# Fitting a nanobody to an Aeromonas nucleotidyltransferase domain

A phenylalanine on one of the target's helices, surrounded by both greasy and acidic side chains, lay where two loops of the starting nanobody met. The target was a nucleotidyltransferase domain-containing protein from Aeromonas, possibly just one domain of it. All structures and binding effects here were computed, not measured, and may be mistaken.

Target sequence: MHDNTIKIISCRLFGSLARGDNDKYSDMDVLIVIDIESSQHEKIKKLARKMGVSHDADISIYTRRRIFDMFNTGHLFAWHIYLESVPYFKGHEDPWFNCLERPRAYLEAKADTDQFLNILEDSLHALISGSNHIFEAGIAHMALRNIGMIQSYVHSKTPNFSRYSIMHLPSTIAPPISNESYELLLNCRRASKRGSSTLLPNKDTILDILLPLRDWIKKMRVNNEIQN

Starting nanobody: QVQLQESGGGLVQAGGSLRLSCAASGRTFSVFEMGWFRQAPGKEREFVAAVSWSGGITYYADSVKGRFTISRDNAKNTVFLQMNSLKPEDTAVYYCAGNANFFGRGYDGEYDYWGKGTQVTVSS

The two are predicted to dock like this:
Amino acid sequence: MHDNTIKIISCRLFGSLARGDNDKYSDMDVLIVIDIESSQHEKIKKLARKMGVSHDADISIYTRRRIFDMFNTGHLFAWHIYLESVPYFKGHEDPWFNCLERPRAYLEAKADTDQFLNILEDSLHALISGSNHIFEAGIAHMALRNIGMIQSYVHSKTPNFSRYSIMHLPSTIAPPISNESYELLLNCRRASKRGSSTLLPNKDTILDILLPLRDWIKKMRVNNEIQN
Amino acid sequence: QVQLQESGGGLVQAGGSLRLSCAASGRTFSVFEMGWFRQAPGKEREFVAAVSWSGGITYYADSVKGRFTISRDNAKNTVFLQMNSLKPEDTAVYYCAGNANFFGRGYDGEYDYWGKGTQVTVSS
């Protein structure tokens, strides 16, 4: 097949900009839905930018088949875009997306929480063994954020996709981390992705934040096993 | 940081079976979805099958449904593709792939980690 015409069937804004809780450091999250699978993702991004999508956008590309599958399996990304996404282009209707029904129930919370606990524990091990502390703190932030989003669904059946969802969990399951310490981890995540010039914490500061999480991880595994 | 290595390819008669394996090494806990793709000469690489971290959710291309089964063994960090009732059109290089993207941030719909591939040849 020498002709590979790609059709964009949906373009949506999601994340903090769609929610209205963005700050000056927030990424612009854009979903592009295409009609057929293609490995030519840079061409698809260029096409989206020609249509008027910001050059600053973090573009997520999915086929309609993949989106439909995620809705039918209750994937949290389906919940994310169902609950908060809006059409990127003002005045344009999105009839394909508007016909999607509510995602199925998210049933993988136990397994996914356990996986993010594994990631957090692995990051702690890597840090102690001499790995780059900025990178490992960033991984720890990503794991904590995802646990927060998953557990918000478990406790309320309406997931909270804010990066602060973990800080708002019930006190019985919330991690022993201050808002200030959580922000330091977030800054490390940003630096790992972009090479920020922001003043970054030293290794001992990161160890002081993350080592108390060892006991919290054990508690969370127990709580996770008894949750239903 | 994740390395993927396929095995189990080879030559097989039409109607026969093969079992492909993909061993993951490195920071394998960061890989949530694992999948198989294939590429025949002169064609684009195409999706074959995928499985969630838990093993509880599977996806298949229409061309392989009912003939292929994907599974994973997280204790061994291994993903399998059982290929039954093989046809000459299944001839391709099969690639194992892993996706670390849980929530669709950044570039999504493309797998982050890829193996080097294993040749499957189905003769008439």
């Amino acid at each position: 097949m020498h002709d590979n015409t790609i059709k964009i069937i949906s373009c949506r804004l999601f994340g903090s900009l769609a929610r209205g809780d963005n700050d000056k450091y927030s990424d612009m999250d854009v979903l592009i839905v295409i009609d057929i699978e293609s490995s030519q993702h840079e061409k698809i991004k260029k096409l989206a930018r020609k249509m008027g999508v910001s050059h600053d956008a973090d573009i997520s590309i999915y086929t309609r088949r993949r989106i439909f599958d995620m809705f039918n399996t209750g994937h949290l990304f389906a919940w994310h875009i169902y609950l908060e996404s809006v059409p990127y282009f003002k005045g344009h209707e999105d009839p394909w997306f508007n016909c999607l029904e509510r995602p199925r129930a998210y049933l993988e919370a136990k397994a996914d929480t356990d996986q993010f606990l594994n990631i957090l524990e692995d990051s702690l091990h890597a840090l102690i063994s001499g790995s780059n502390h900025i990178f490992e703190a960033g991984i720890a932030h990503m794991a904590l954020r995802n646990i927060g989003m998953i557990q918000s669904y478990v406790h309320s059946k309406t997931p909270n996709f804010s990066r602060y969802s973990i800080m708002h969990l019930p006190s019985t399951i919330a991690p022993p981390i201050s808002n200030e310490s959580y922000e330091l981890l977030l800054n490390c995540r940003r630096a790992s992705k972009r090479g920020s010039s922001t003043l970054l914490p030293n290794k001992d500061t990161i160890l002081d934040i993350l080592l108390p999480l060892r006991d919290w991880i054990k508690k969370m595994r127990v709580n996770n096993e008894i949750q239903n | 940081q994740v390395q993927l290595q396929e095995s189990g390819g080879g030559l097989v008669q039409a109607g026969g079976s093969l079992r492909l394996s993909c061993a993951a090494s490195g920071r394998t806990f960061s890989v949530f979805e694992m999948g198989w793709f294939r590429q025949a000469p002169g064609k684009e690489r195409e999706f074959v099958a995928a499985v969630s971290w838990s093993g509880g959710i599977t996806y298949y291309a229409d061309s392989v449904k009912g003939r292929f089964t994907i599974s994973r063994d997280n204790a061994k960090n291994t993903v399998f593709l059982q290929m039954n009732s093989l046809k000459p059109e299944d001839t391709a290089v099969y690639y194992c792939a892993g996706n670390a993207n849980f929530f669709g941030r950044g570039y999504d719909g493309e797998y982050d980690y890829w193996g080097k591939g294993t040749q499957v040849t189905v003769s008439s």

Numbering runs sequentially along each chain, without an antibody scheme. Replacements were always made in the binder, on the best design so far, called the incumbent.

## 1. F32D

In CDR1, F32 rested against target Q115, F116 and I119. The design ranked far lower than the start and had no reliable pose. Aspartate probably failed to cover this largely nonpolar patch, and burying its charge would be costly.

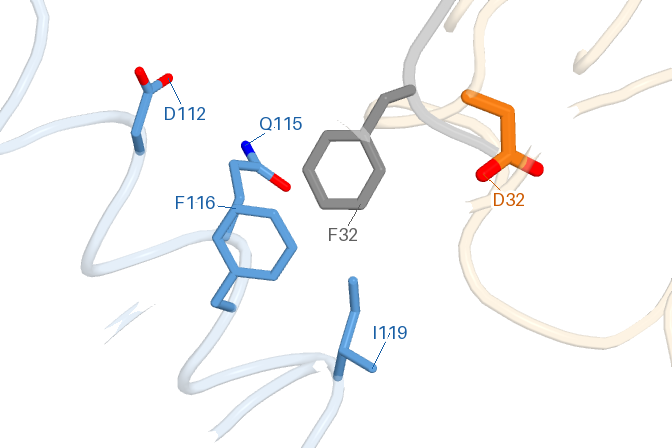
F32D beside target Q115, F116 and I119, with the old side chain gray, the new one orange and target residues blue. Only one of the repeated predictions is pictured each time, with dashes for its possible hydrogen bonds; the text goes by what most predictions agree on, which may be fewer bonds.

## 2. S52T/I57K/Y107R

In CDR2, S52 grazed target E108 and I57 lay on target T73 and E108, while Y107 in CDR3 met target H41 and K45. Together the replacements were predicted to be very damaging. No trustworthy pose emerged, so the blame could not be divided.

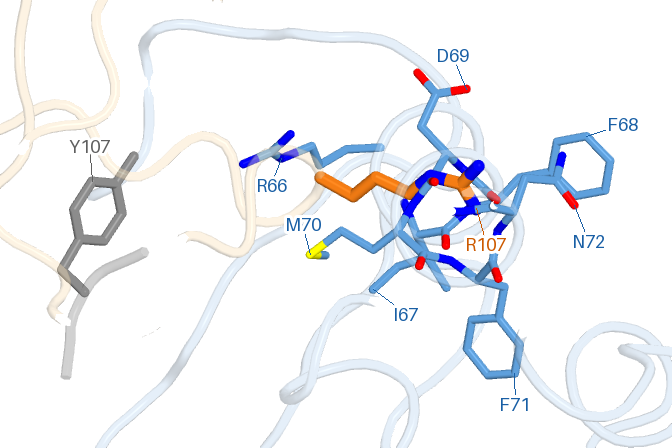
Y107R overlaid on the incumbent's pose, with target R66 through T73.

## 3. F29L/Y107K

F29 in CDR1 touched target N118 and hydrogen-bonded through its backbone to target Q115; Y107 again started against target H41 and K45. This pair scored far below the incumbent, with its placement uncertain. A lysine near target K45 might have been repelled, but neither replacement was tested alone.

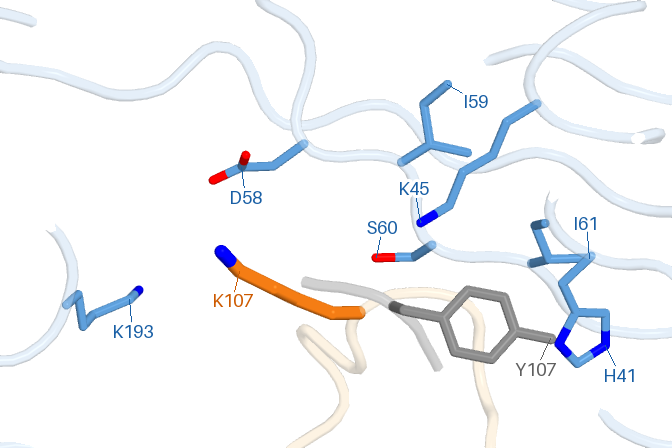
Y107K laid onto the incumbent's pose, near target H41, K45 and I61.

## 4. R105S

R105 in CDR3 formed salt bridges with target D27 and D29, despite lying near the like charge of target R145. Serine ranked far lower, and the complex could not be modelled with confidence. The starting arrangement may have depended on those salt bridges, which serine cannot make.

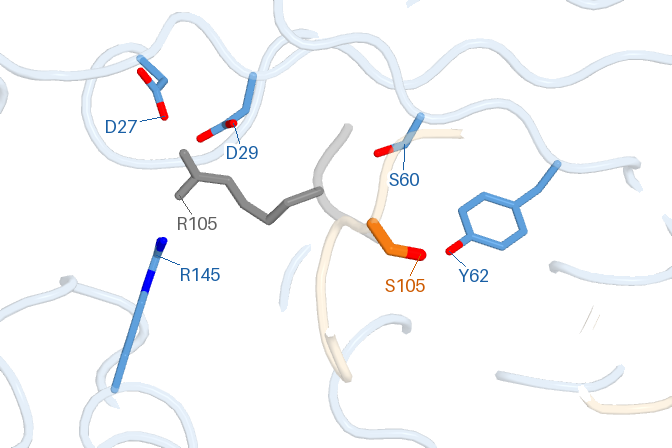
R105S with target D27, D29 and R145.

## 5. F29S/S30L

F29 contacted target Q115 and N118, while its CDR1 neighbor S30 only brushed target Q115 and I119. The design scored far above the start and became the incumbent.

S29 kept the backbone hydrogen bond to target Q115, and L30 settled against target I119 and I139. Leucine covering these isoleucines was a plausible source of the gain, though the two replacements were not separated. Elsewhere, binder S52 gained a hydrogen bond to target E108, and the backbone of binder F47 gained one to target E37.

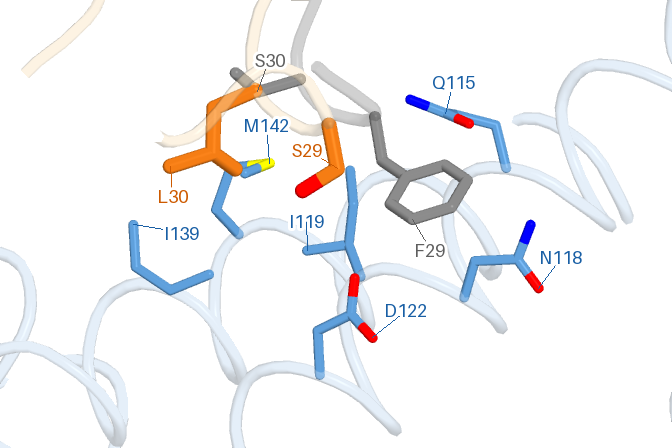
F29S/S30L with target Q115, I119 and I139.

## 6. Y59S

Y59 in CDR2 lay against target R66 and D69 and hydrogen-bonded to target T73. Its replacement was predicted to be damaging. Serine hydrogen-bonded to target R66 and D69, but the bonds from binder F47 and S52 disappeared, as did a salt bridge between binder D62 and target R65. The new polar contacts apparently could not substitute for the ring's packing and reach.

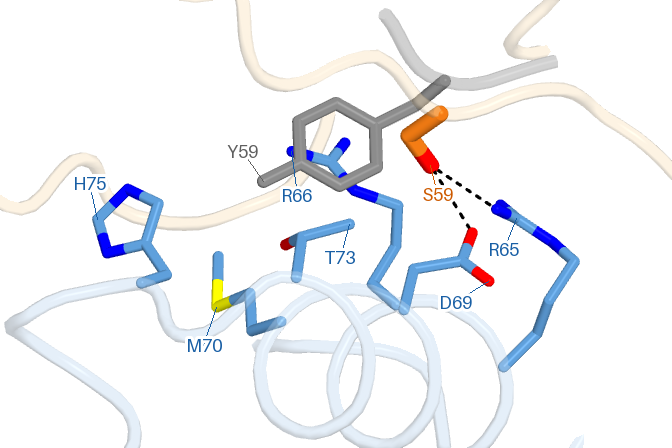
Y59S with target R66, D69 and T73.

## 7. S52R/W53Y/F102K

S52 hydrogen-bonded to target E108, and W53 in CDR2 touched target A111 and Q115. F102 in CDR3 nestled among target L76, D112, F116 and I150. The combination ranked lower than the incumbent.

R52 gained a salt bridge to target E108 and hydrogen bonds to target T73 and H75, and Y53 kept the tryptophan's neighbors. K102, however, touched only target H75. Vacating the mostly hydrophobic pocket may have outweighed the polar gains.

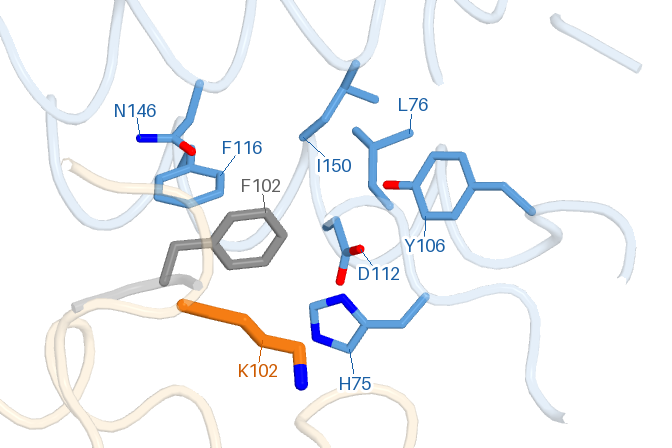
F102K with target H75, L76, F116 and I150.

## 8. R105K/Y107H

In the incumbent, R105 now paired with target D58, and Y107 touched target E37. The replacements were predicted to be tolerated, ranking about level, and were not carried forward.

K105 formed a salt bridge with target D29, while H107 contacted target H41, K45 and I61. Binder E44 lost its hold on target S38 and Q40, so gains and losses may have cancelled.

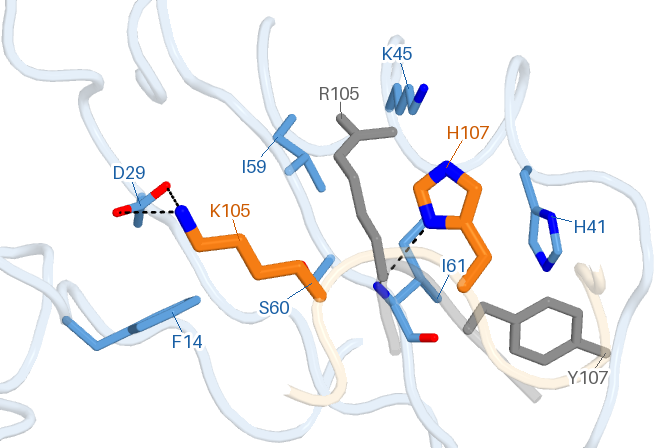
R105K/Y107H with target D29, H41, K45 and I61.

## 9. Y59Q

Here glutamine replaced the tyrosine that spanned target R66, D69 and T73. The design scored below the incumbent. Q59 scarcely reached target D69, and the bonds from binder F47 and S52 were again lost. As with serine, a polar side chain seemed a poor substitute for the broad ring.

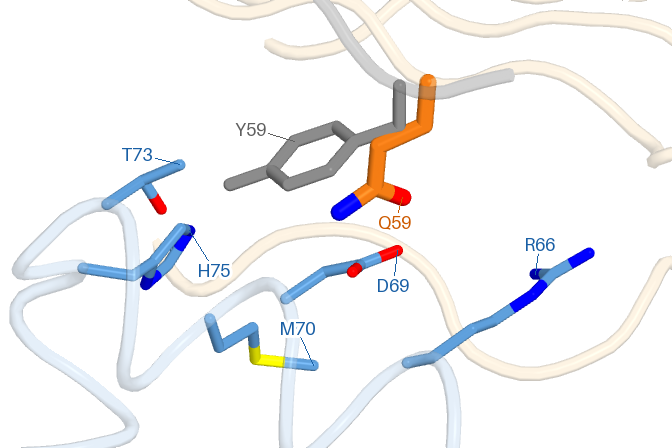
Y59Q with target R66, D69 and T73.

## 10. F103L

F103 in CDR3 sat against target L76, F77, M149 and F161. Leucine was predicted to be advantageous, and this design became the incumbent.

L103 gave up target F77 but kept the other neighbors, and binder Y59 regained its packing against target T73. A smaller hydrophobic side chain may have fitted more comfortably, although the contacts alone did not explain the gain.

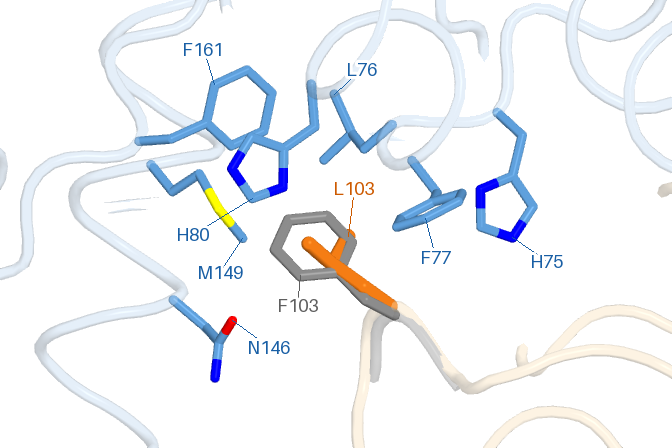
F103L with target L76, F77, M149 and F161.

## 11. S29R/W53M/R105S

S29 lightly touched target I119 and D122, and W53 covered target D112, Q115, F116 and I119. R105 paired with target D58 and hydrogen-bonded to the backbone of target I59. The design ranked higher, and all three replacements entered the incumbent.

R29 lay along target I119 and took over the salt bridge to target E136 from binder R27. M53 retained contact with target D112, Q115 and F116, while S105 hydrogen-bonded to target Y62 and R66. No single replacement could be credited. R105S alone had been very damaging in the starting design, so its effect probably depended on the surrounding sequence and pose.

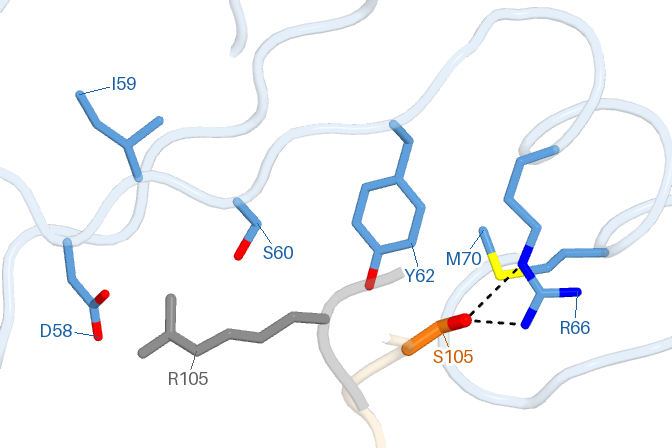
R105S with target D58, Y62 and R66.

## 12. F102V/E110Y

F102 was enclosed by target L76, D112, F116, N146 and I150, and E110 in CDR3 hydrogen-bonded to target H41. The pair scored far below the incumbent.

V102 made only a glancing contact with target N146, and Y110 lay against target Y62 instead of H41. Valine was probably too short for the pocket, though the lost hydrogen bond could also have mattered.

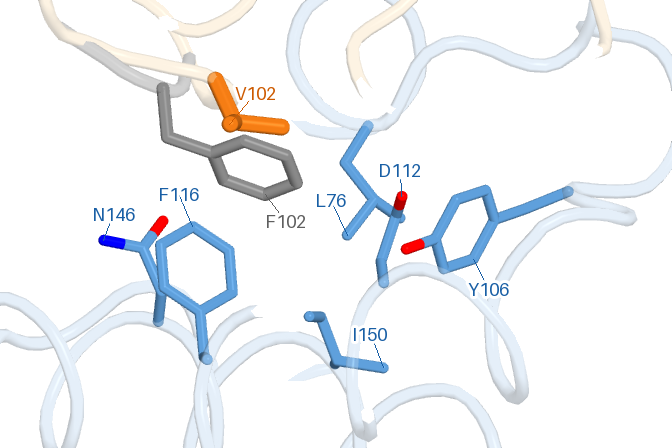
F102V with target L76, F116, N146 and I150.

## 13. M53Q/Y107L

M53 touched target D112, Q115 and F116, and Y107 now leaned on target R66. The ranking was essentially unchanged, so the incumbent stayed.

Q53 hydrogen-bonded to target Q115, L107 met target I61, and the salt bridge to target E136 passed back from binder R29 to R27. Both replaced positions appeared able to trade one contact for another.

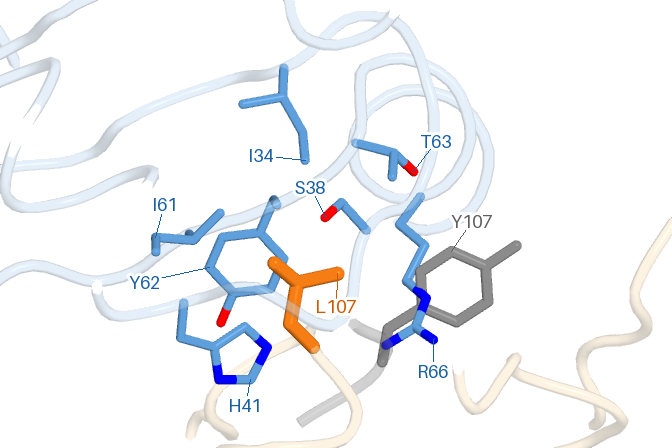
Y107L with target I61, Y62 and R66.

## 14. F102L/S105Y

F102 filled the pocket around target L76, F116 and I150, while S105 bonded to target Y62 and R66. Replacing both was predicted to be very damaging.

L102 retained only target F116, and Y105 moved to target F14 and R145, leaving the serine's hydrogen bonds behind. Incomplete filling of the pocket, a bulky tyrosine displacing the loop, or both could have been responsible.

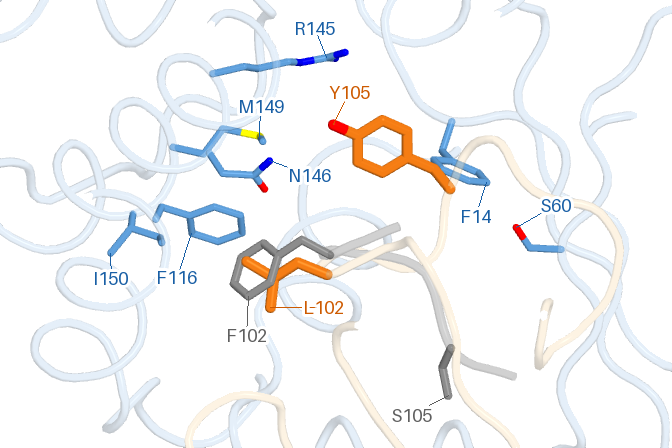
F102L/S105Y with target F14, F116, R145 and I150.

## The resulting nanobody

Design 11 was the best overall, ranking far higher than the start with a confidently predicted interface. It carried F29R/S30L/W53M/F103L/R105S.

Final sequence: QVQLQESGGGLVQAGGSLRLSCAASGRTRLVFEMGWFRQAPGKEREFVAAVSMSGGITYYADSVKGRFTISRDNAKNTVFLQMNSLKPEDTAVYYCAGNANFLGSGYDGEYDYWGKGTQVTVSS

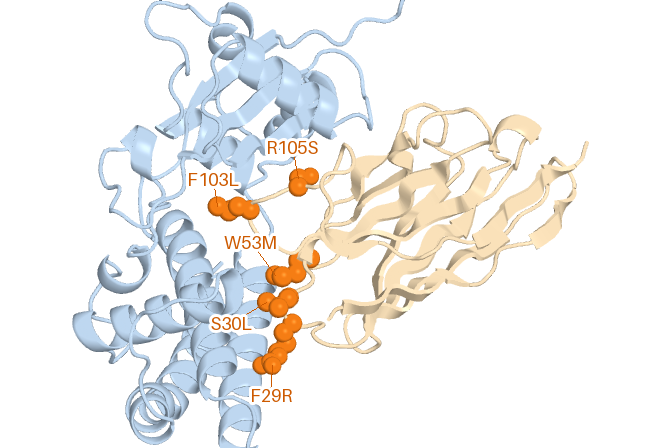
The final complex, with the target pale blue, the binder pale orange and side chains that differ from the start as orange spheres.

## What this target wants from a binder

The predictions favored hydrophobic coverage of the helices around target F116. That meant binder F32 against target F116 and M142, L30 against target F135 and I139, and F102 in the pocket lined by target L76, F116 and I150. Every design that replaced F102 ranked lower, although each carried other replacements too. Next door, leucine at binder position 103 was preferred to phenylalanine against target L76, M149 and F161.

Around this core, the models favored tyrosine at binder position 59, spanning target R66, D69 and T73, and a CDR1 arginine within reach of target E136. Serine at binder position 105 suited target Y62 and R66, but only in the later background. Binder positions 53 and 107 appeared more flexible, though both designs with lysine or arginine at 107 lacked a reliable pose.

The predictions argued against aspartate at binder position 32, serine or glutamine at 59, and smaller or charged side chains at 102. Extra polar contacts did not appear to repay the loss of a well-seated ring at 59 or 102.